Mutations in a minibinder against SaeR

The target is the Staphylococcus response regulator SaeR: MKYKALIIEDDVEIAHIISLNLARLDTHATIAYTGDDGLSKALSSTYDLIILDLMLPGKTGNELMKELKKNITAKIIVVSAKSEVNEKVELLLSGADDYITKPFSKAEFMARVQVQLRNIQASTMPTVLKWKALELNPTKRTVYINEHYLELTNTEFDILALLLTQPETPFTKRQLYETLQGLYIGDDNTINVHISNLRKKLSLYSDDPYIKTVWGIGFMLV

The starting binder is: SEEAKRERERKTLLIQLIIKGRNYKKEKSPKKKEKLKKIAVDLAERLARAGGTEEAREVLAEYLQ

All structures and binding effects here are model predictions, and experiments might show something different.

What happens if the first step mutates the binder with p.Ile15Leu and p.Lys37Ser? Ile15, on helix 1, nestles among target Leu129, Pro138, Ala161, Leu162 and Thr165. Lys37, on helix 2, touches target Val85 and hydrogen-bonds to Asn86.

Prediction: The pair is deleterious, and the starting design remains the template, the best so far. No reliable complex emerges, but leucine's different branching may fit this hydrophobic pocket poorly.

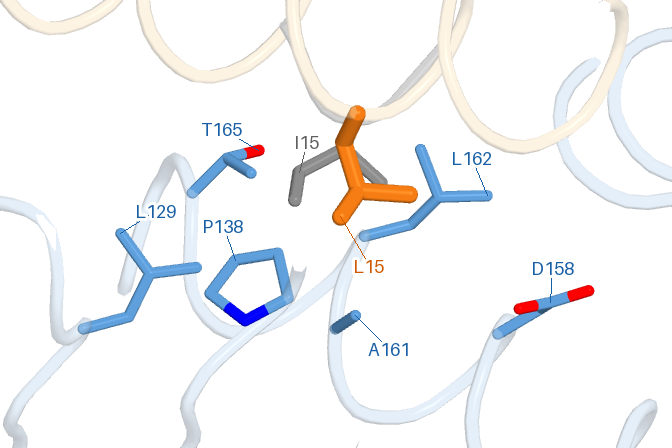
Binder p.Ile15Leu near target Leu129 and Leu162, with the old side chain gray, the new one orange and target residues blue. Throughout, dashed lines are the polar contacts of just the one model drawn; the discussion ignores those that don't recur across predictions.

How about p.Glu45Ser, p.Ala48Phe and p.Arg57Leu? On helix 2, Glu45 forms a salt bridge with target Lys88, and Ala48 grazes target Leu92, Asp97 and Asn119. Arg57, on helix 3, hydrogen-bonds to the target backbone at Leu92 and Gly95.

Prediction: This variant binds more weakly, and its placement is uncertain. Lost polar bonds or crowding by phenylalanine could be responsible.

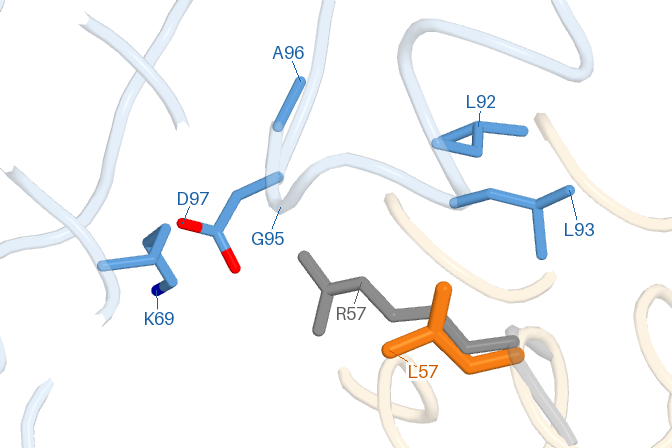
Binder p.Arg57Leu, overlaid on the template's pose, near target Leu92 and Gly95.

What follows from p.Lys11Val, p.Arg49Trp and p.Arg57Asn? Lys11, on helix 1, rests on target Leu129, Arg49 on helix 2 pairs with target Asp98, and Arg57 bonds to the target backbone.

Prediction: The step is neutral, so the template stays. Val11 touches target Pro126 and Leu129, Trp49 trades the salt bridge for packing against target Val115, and Asn57 still reaches the target backbone. Gains and losses may cancel.

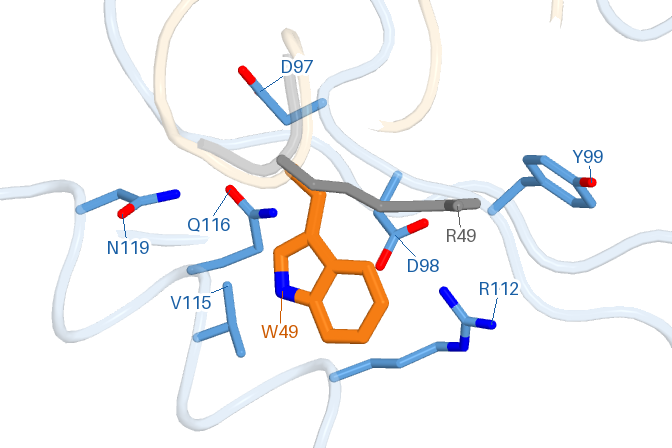
Binder p.Arg49Trp near target Asp98 and Val115.

How does helix 3 respond to p.Thr53Tyr and p.Arg57Val? Thr53 lies against target Asp97, and Arg57 against target Leu93 and Gly95.

Prediction: The result is a loss, with no dependable pose. Valine cannot make side-chain hydrogen bonds, and tyrosine may be too bulky here.

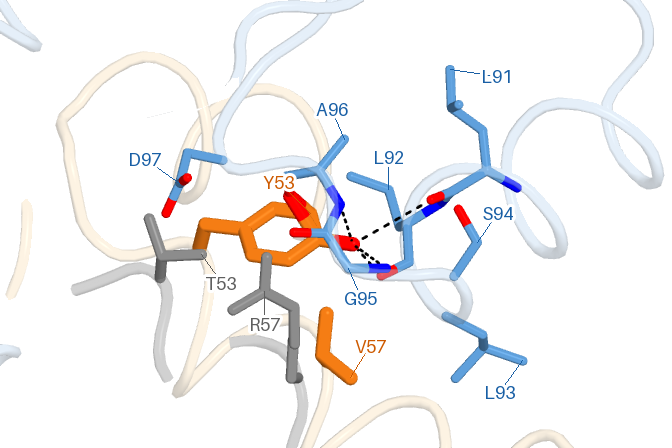
Binder p.Thr53Tyr and p.Arg57Val near target Leu93 and Asp97.

What do p.Glu7Pro and p.Leu14Trp do on helix 1? Glu7 only brushes target Pro126, while Leu14 leans on target Pro138.

Prediction: The gain is large, and this variant becomes the template. Trp14 spreads across target Met125, Thr127 and Pro138, whereas Pro7 has no lasting contact. The broad indole ring probably helps by burying more surface, though the two mutations are not tested separately.

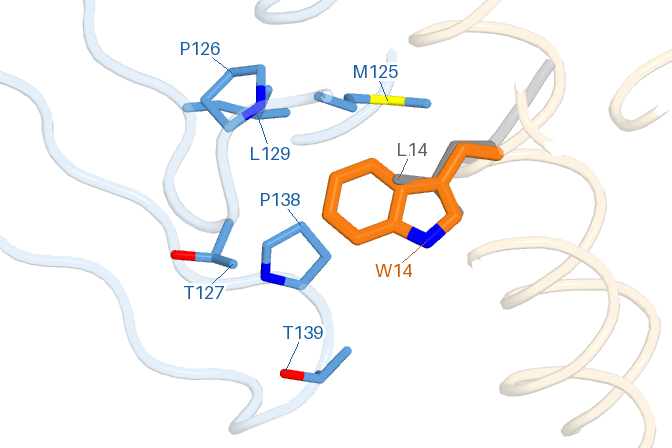
Binder p.Leu14Trp near target Met125, Thr127 and Pro138.

Where do p.Trp14Tyr, p.Ile19Leu and p.Leu47Tyr lead? Trp14 covers the patch just described, and Ile19, further along helix 1, meets target Asp158, Leu162 and Thr179. Leu47, on helix 2, skims target Met125.

Prediction: Binding is much weaker, and the binder cannot be placed reliably. Reshaping two packing residues at once may spoil the fit, but Tyr47 could also contribute.

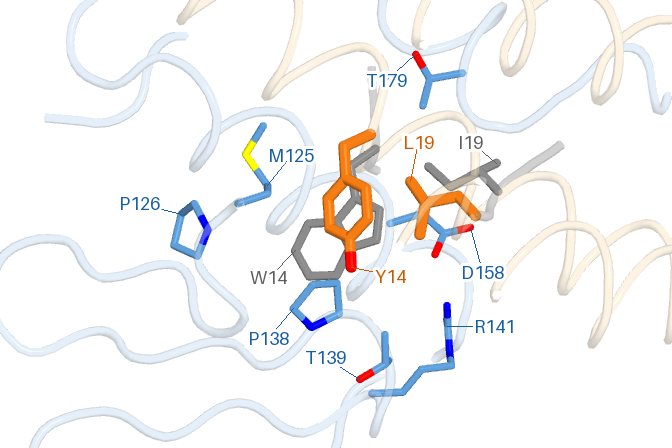
Binder p.Trp14Tyr and p.Ile19Leu near target Pro138 and Thr179.

What about p.Thr12Ser, p.Ile19Lys and p.Glu45Asp? Thr12, on helix 1, hydrogen-bonds to target Thr165 and Gln166, Ile19 sits against target Leu162, and Glu45 pairs with target Lys88.

Prediction: Together they are strongly deleterious, leaving no credible pose. Burying lysine's charge beside a leucine is a plausible cost, even with target Asp158 nearby, and the shorter aspartate may struggle to reach its partner.

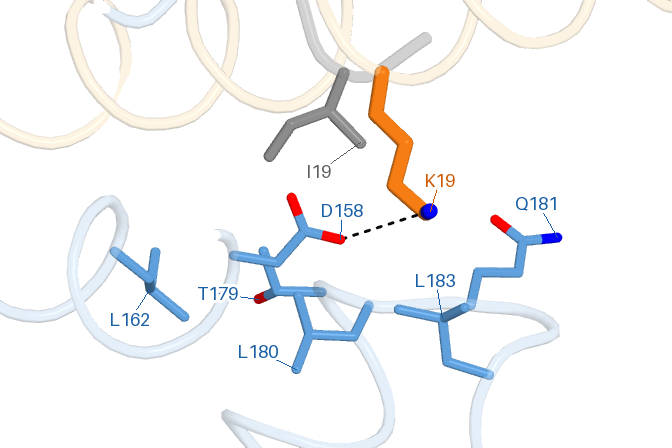
Binder p.Ile19Lys near target Asp158 and Leu162.

How do two rings fare, with p.Lys11His and p.Val41Phe? Lys11 now contacts target Met125, Pro126, Leu129 and Thr165. Val41, on helix 2, touches target Val85 and Lys88.

Prediction: They bring a loss. His11 keeps the same partners, while Phe41 leaves target Lys88 and meets Val85, Asn86 and Val89. Binder Lys38 and Thr53 each lose a contact, suggesting that the larger side chain nudges helices 2 and 3.

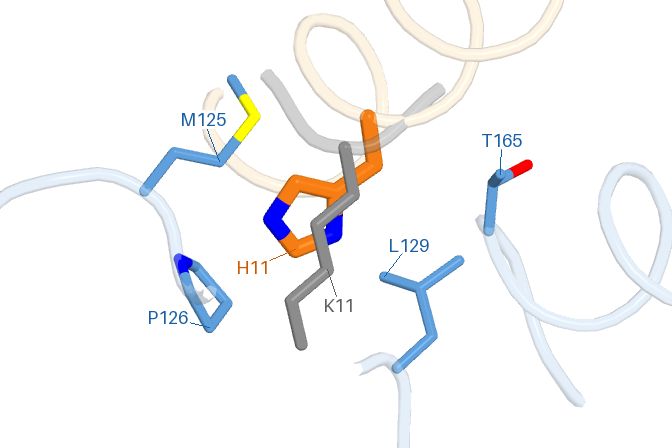
Binder p.Lys11His near target Pro126 and Leu129.

What comes of p.Lys26Glu and p.Ala50Gln? Lys26, on helix 1, has no regular target partner, and Ala50, on helix 2, just reaches target Asn119.

Prediction: The variant binds more weakly. Neither new residue gains a partner. Elsewhere, binder Arg22 gains a salt bridge to target Asp158 and binder Thr53 leaves target Gly95, so the contacts offer no clear explanation.

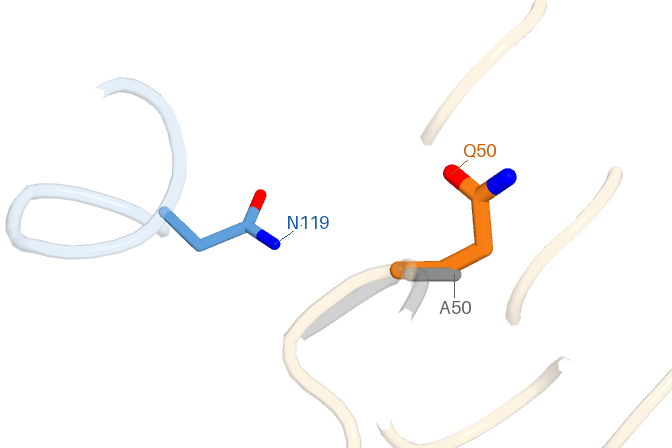
Binder p.Ala50Gln near target Asn119.

What should we expect from p.Ile15Phe and p.Arg22Pro? Ile15 occupies the hydrophobic pocket, while Arg22, also on helix 1, lies against target Arg141 and hydrogen-bonds to Asn154.

Prediction: The loss is large, with no trustworthy complex. Phenylalanine may overfill the pocket, and proline, which lacks a backbone amide hydrogen, may disrupt the helix.

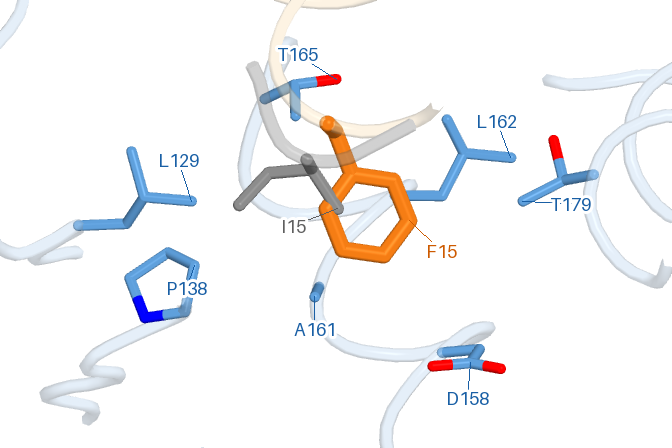
Binder p.Ile15Phe near target Ala161 and Leu162.

And p.Ile15Val with p.Glu55Pro? Ile15 has the same pocket partners, including target Leu129, and Glu55, early in helix 3, touches target Met125.

Prediction: This step is beneficial, and both mutations enter the template. Val15 gives up target Leu129 but keeps the rest of the pocket, Pro55 still touches target Met125, and binder Ile18 regains contact with target Pro138. Valine may let helix 1 settle closer, while proline may steady the start of helix 3.

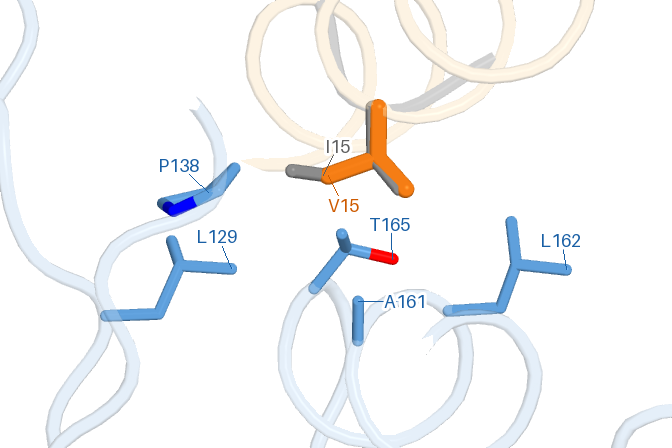
Binder p.Ile15Val near target Leu129, Pro138 and Leu162.

What is the effect of p.Trp14Phe and p.Ala48Met? Trp14 spans target Met125, Thr127 and Pro138, and Ala48 sits lightly against target residues including Leu92 and Asp97.

Prediction: The combination is deleterious. Phe14 exchanges target Thr127 for Thr139, and Met48 presses on target Leu92 and Asp97. Binder Arg49 and Arg57 gain contacts while Arg10, Lys11 and Thr53 lose some, so methionine's bulk may alter how the binder sits.

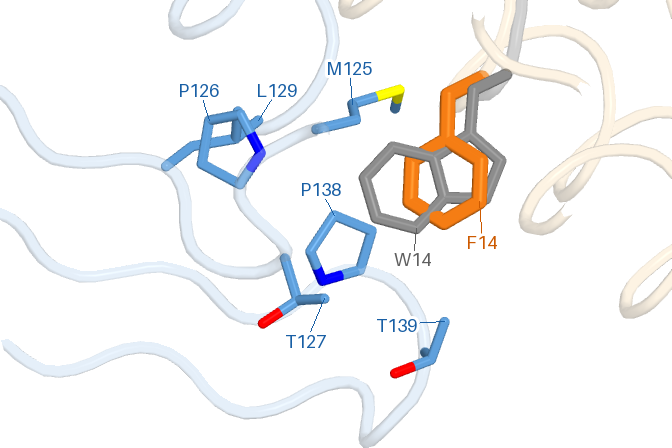
Binder p.Trp14Phe near target Thr127 and Thr139.

What if the same two residues, with the same contacts, undergo p.Trp14Ser and p.Ala48His instead?

Prediction: A large loss follows, and the pose is unresolved. Serine probably leaves the patch around target Pro138 uncovered, and histidine may crowd a space suited to alanine.

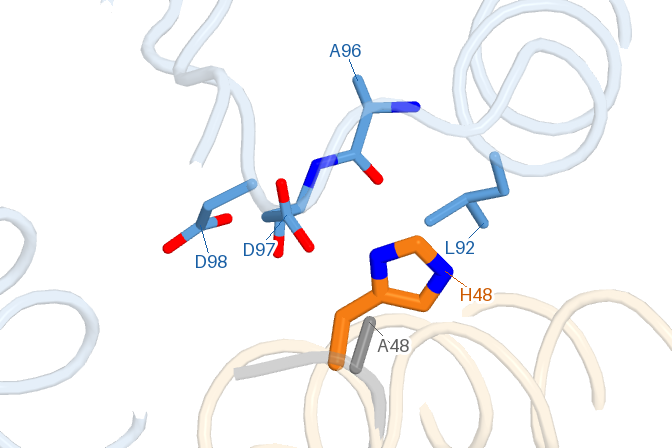
Binder p.Ala48His near target Leu92 and Asp97.

How do p.Lys11Ile, p.Arg57Glu and p.Leu60Val compare with the template? Lys11 contacts target Pro126, Leu129 and Thr165. On helix 3, Arg57 touches target Leu93, and Leu60 covers target Leu92 and Leu93.

Prediction: The variant binds far more weakly, and its pose shifts. Ile11 meets target Met125, Pro126 and Thr165, but neither Glu57 nor Val60 holds a contact. Helix 3 seems to lose its grip on the two target leucines.

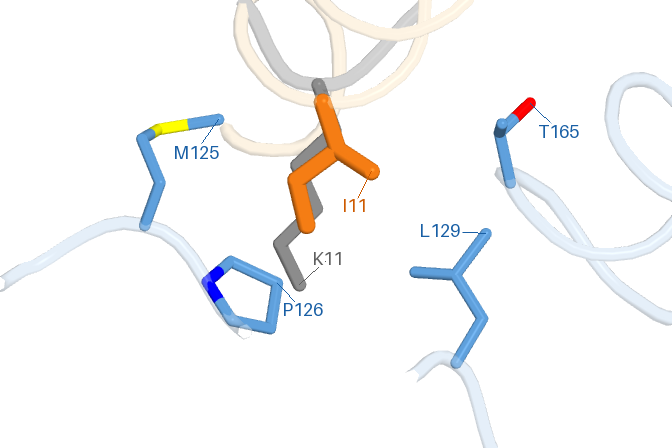
Binder p.Lys11Ile near target Pro126 and Thr165, with the old binder overlaid on the new pose.

What happens with p.Pro7Met, p.Lys11Asn and p.Thr53Ala? Pro7 has no steady partner, Lys11 touches target Pro126, Leu129 and Thr165, and Thr53 meets target Gly95 and hydrogen-bonds to Asp97.

Prediction: The variant binds more tightly and becomes the template. Met7 lies across target Ser123, Met125 and Pro126, Asn11 retains target Leu129 and Thr165, and Ala53 touches target Asp97 without the hydrogen bond. Added packing and removal of a proline from within helix 1 could both help, though no mutation is isolated.

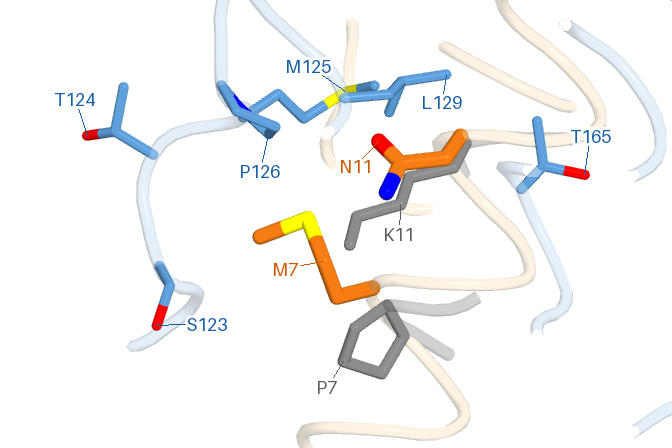
Binder p.Lys11Asn and p.Pro7Met near target Met125, Pro126 and Leu129.

What do p.Ile19Tyr and p.Gly51Thr bring? Ile19 rests on target Asp158, Leu162 and Thr179. Gly51, in the loop between helices 2 and 3, grazes target Asn119.

Prediction: They are strongly deleterious. Tyr19 hydrogen-bonds to the backbone of target Asp158 but loses Leu162, Thr51 meets target Met125, and binder Met7 leaves target Ser123 and Met125. The ring may fit badly, or the loop may need glycine's flexibility.

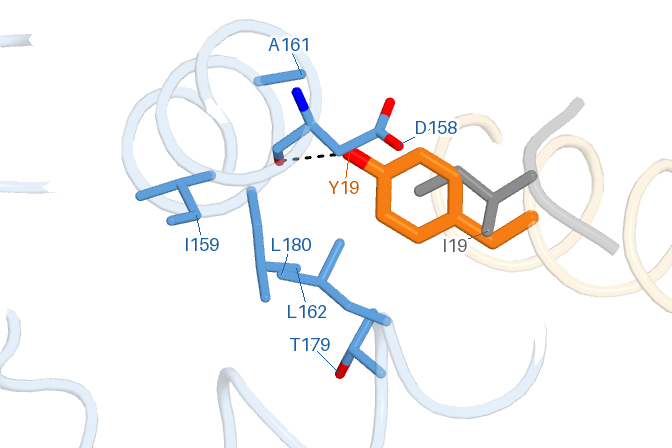
Binder p.Ile19Tyr near target Asp158 and Leu162.

How does the template take p.Asn11Lys, p.Lys37Ala and p.Glu45Met? Asn11 touches target Leu129 and Thr165, Lys37 hydrogen-bonds to target Asn86, and Glu45 pairs with target Lys88.

Prediction: The effect is neutral, and the template stands. Both polar links disappear, while Lys11 adds target Pro126 and Met45 finds target Leu92 and Asp98. Those links may be worth little, or the new packing may compensate.

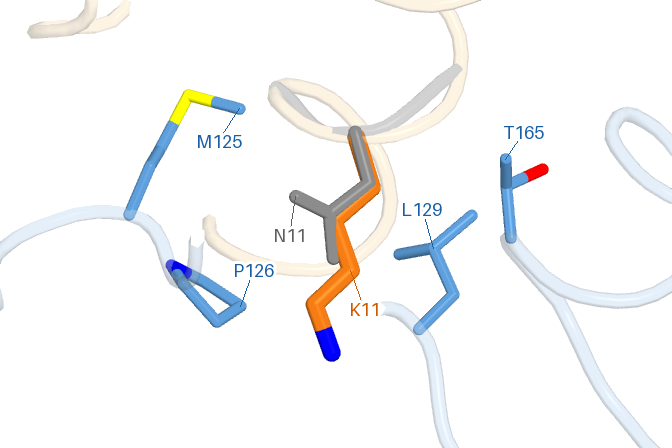
Binder p.Asn11Lys near target Pro126 and Thr165.

What about p.Trp14Phe paired with p.Gln65Asn? Trp14 now covers target Met125, Thr127, Pro138 and Thr139, and the terminal Gln65 brushes target Leu93.

Prediction: Binding is essentially unchanged, and neither mutation is kept. Phe14 loses only target Thr127, and Asn65 settles against target Leu93. Phenylalanine thus appears adequate, which points toward Met48 as the cause of the earlier loss with p.Trp14Phe.

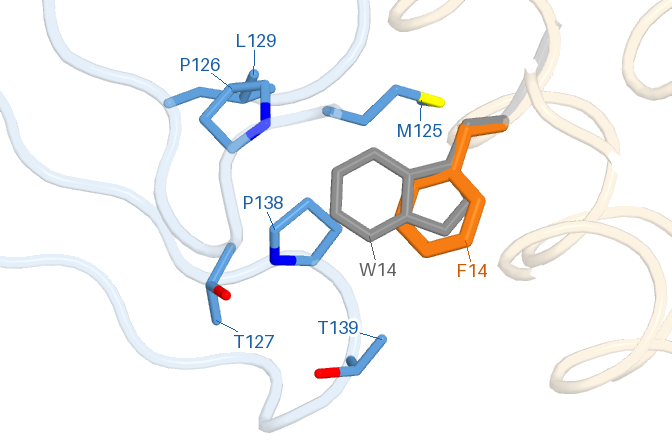
Binder p.Trp14Phe near target Met125 and Pro138.

The best design overall differs from the start by p.Glu7Met, p.Lys11Asn, p.Leu14Trp, p.Ile15Val, p.Thr53Ala and p.Glu55Pro. Its interface is confidently modelled, and it is predicted to bind far more tightly than the starting binder. Its sequence is: SEEAKRMRERNTLWVQLIIKGRNYKKEKSPKKKEKLKKIAVDLAERLARAGGAEPAREVLAEYLQ

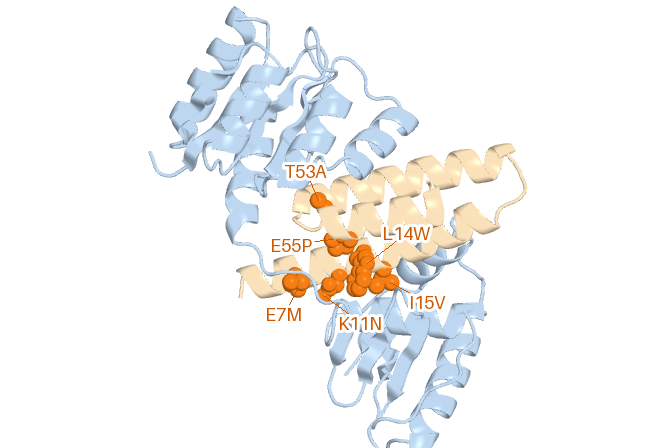
The final complex, with the target pale blue, the binder pale orange and side chains that differ from the start as orange spheres.

So what does SaeR want from a binder? On helix 1, the predictions favor a broad aromatic residue at position 14 over target Met125 and Pro138, a compact branched one such as valine at 15 beside target Ala161 and Leu162, and isoleucine at 19. Methionine at 7 appears to extend this surface, while position 11 accepts several side chains. On helices 2 and 3, they favor a small residue at 48, a hydrogen-bond donor at 57 and leucine at 60 against target Leu92 and Leu93. The salt bridges from binder positions 45 and 49 look replaceable when packing takes their place.

The predictions disfavor variants with rings at binder positions 15, 19, 41 or 48, a charge at 19, serine at 14, proline at 22, or glutamate at 57 with valine at 60. Because every step combines mutations, each of these preferences remains an inference.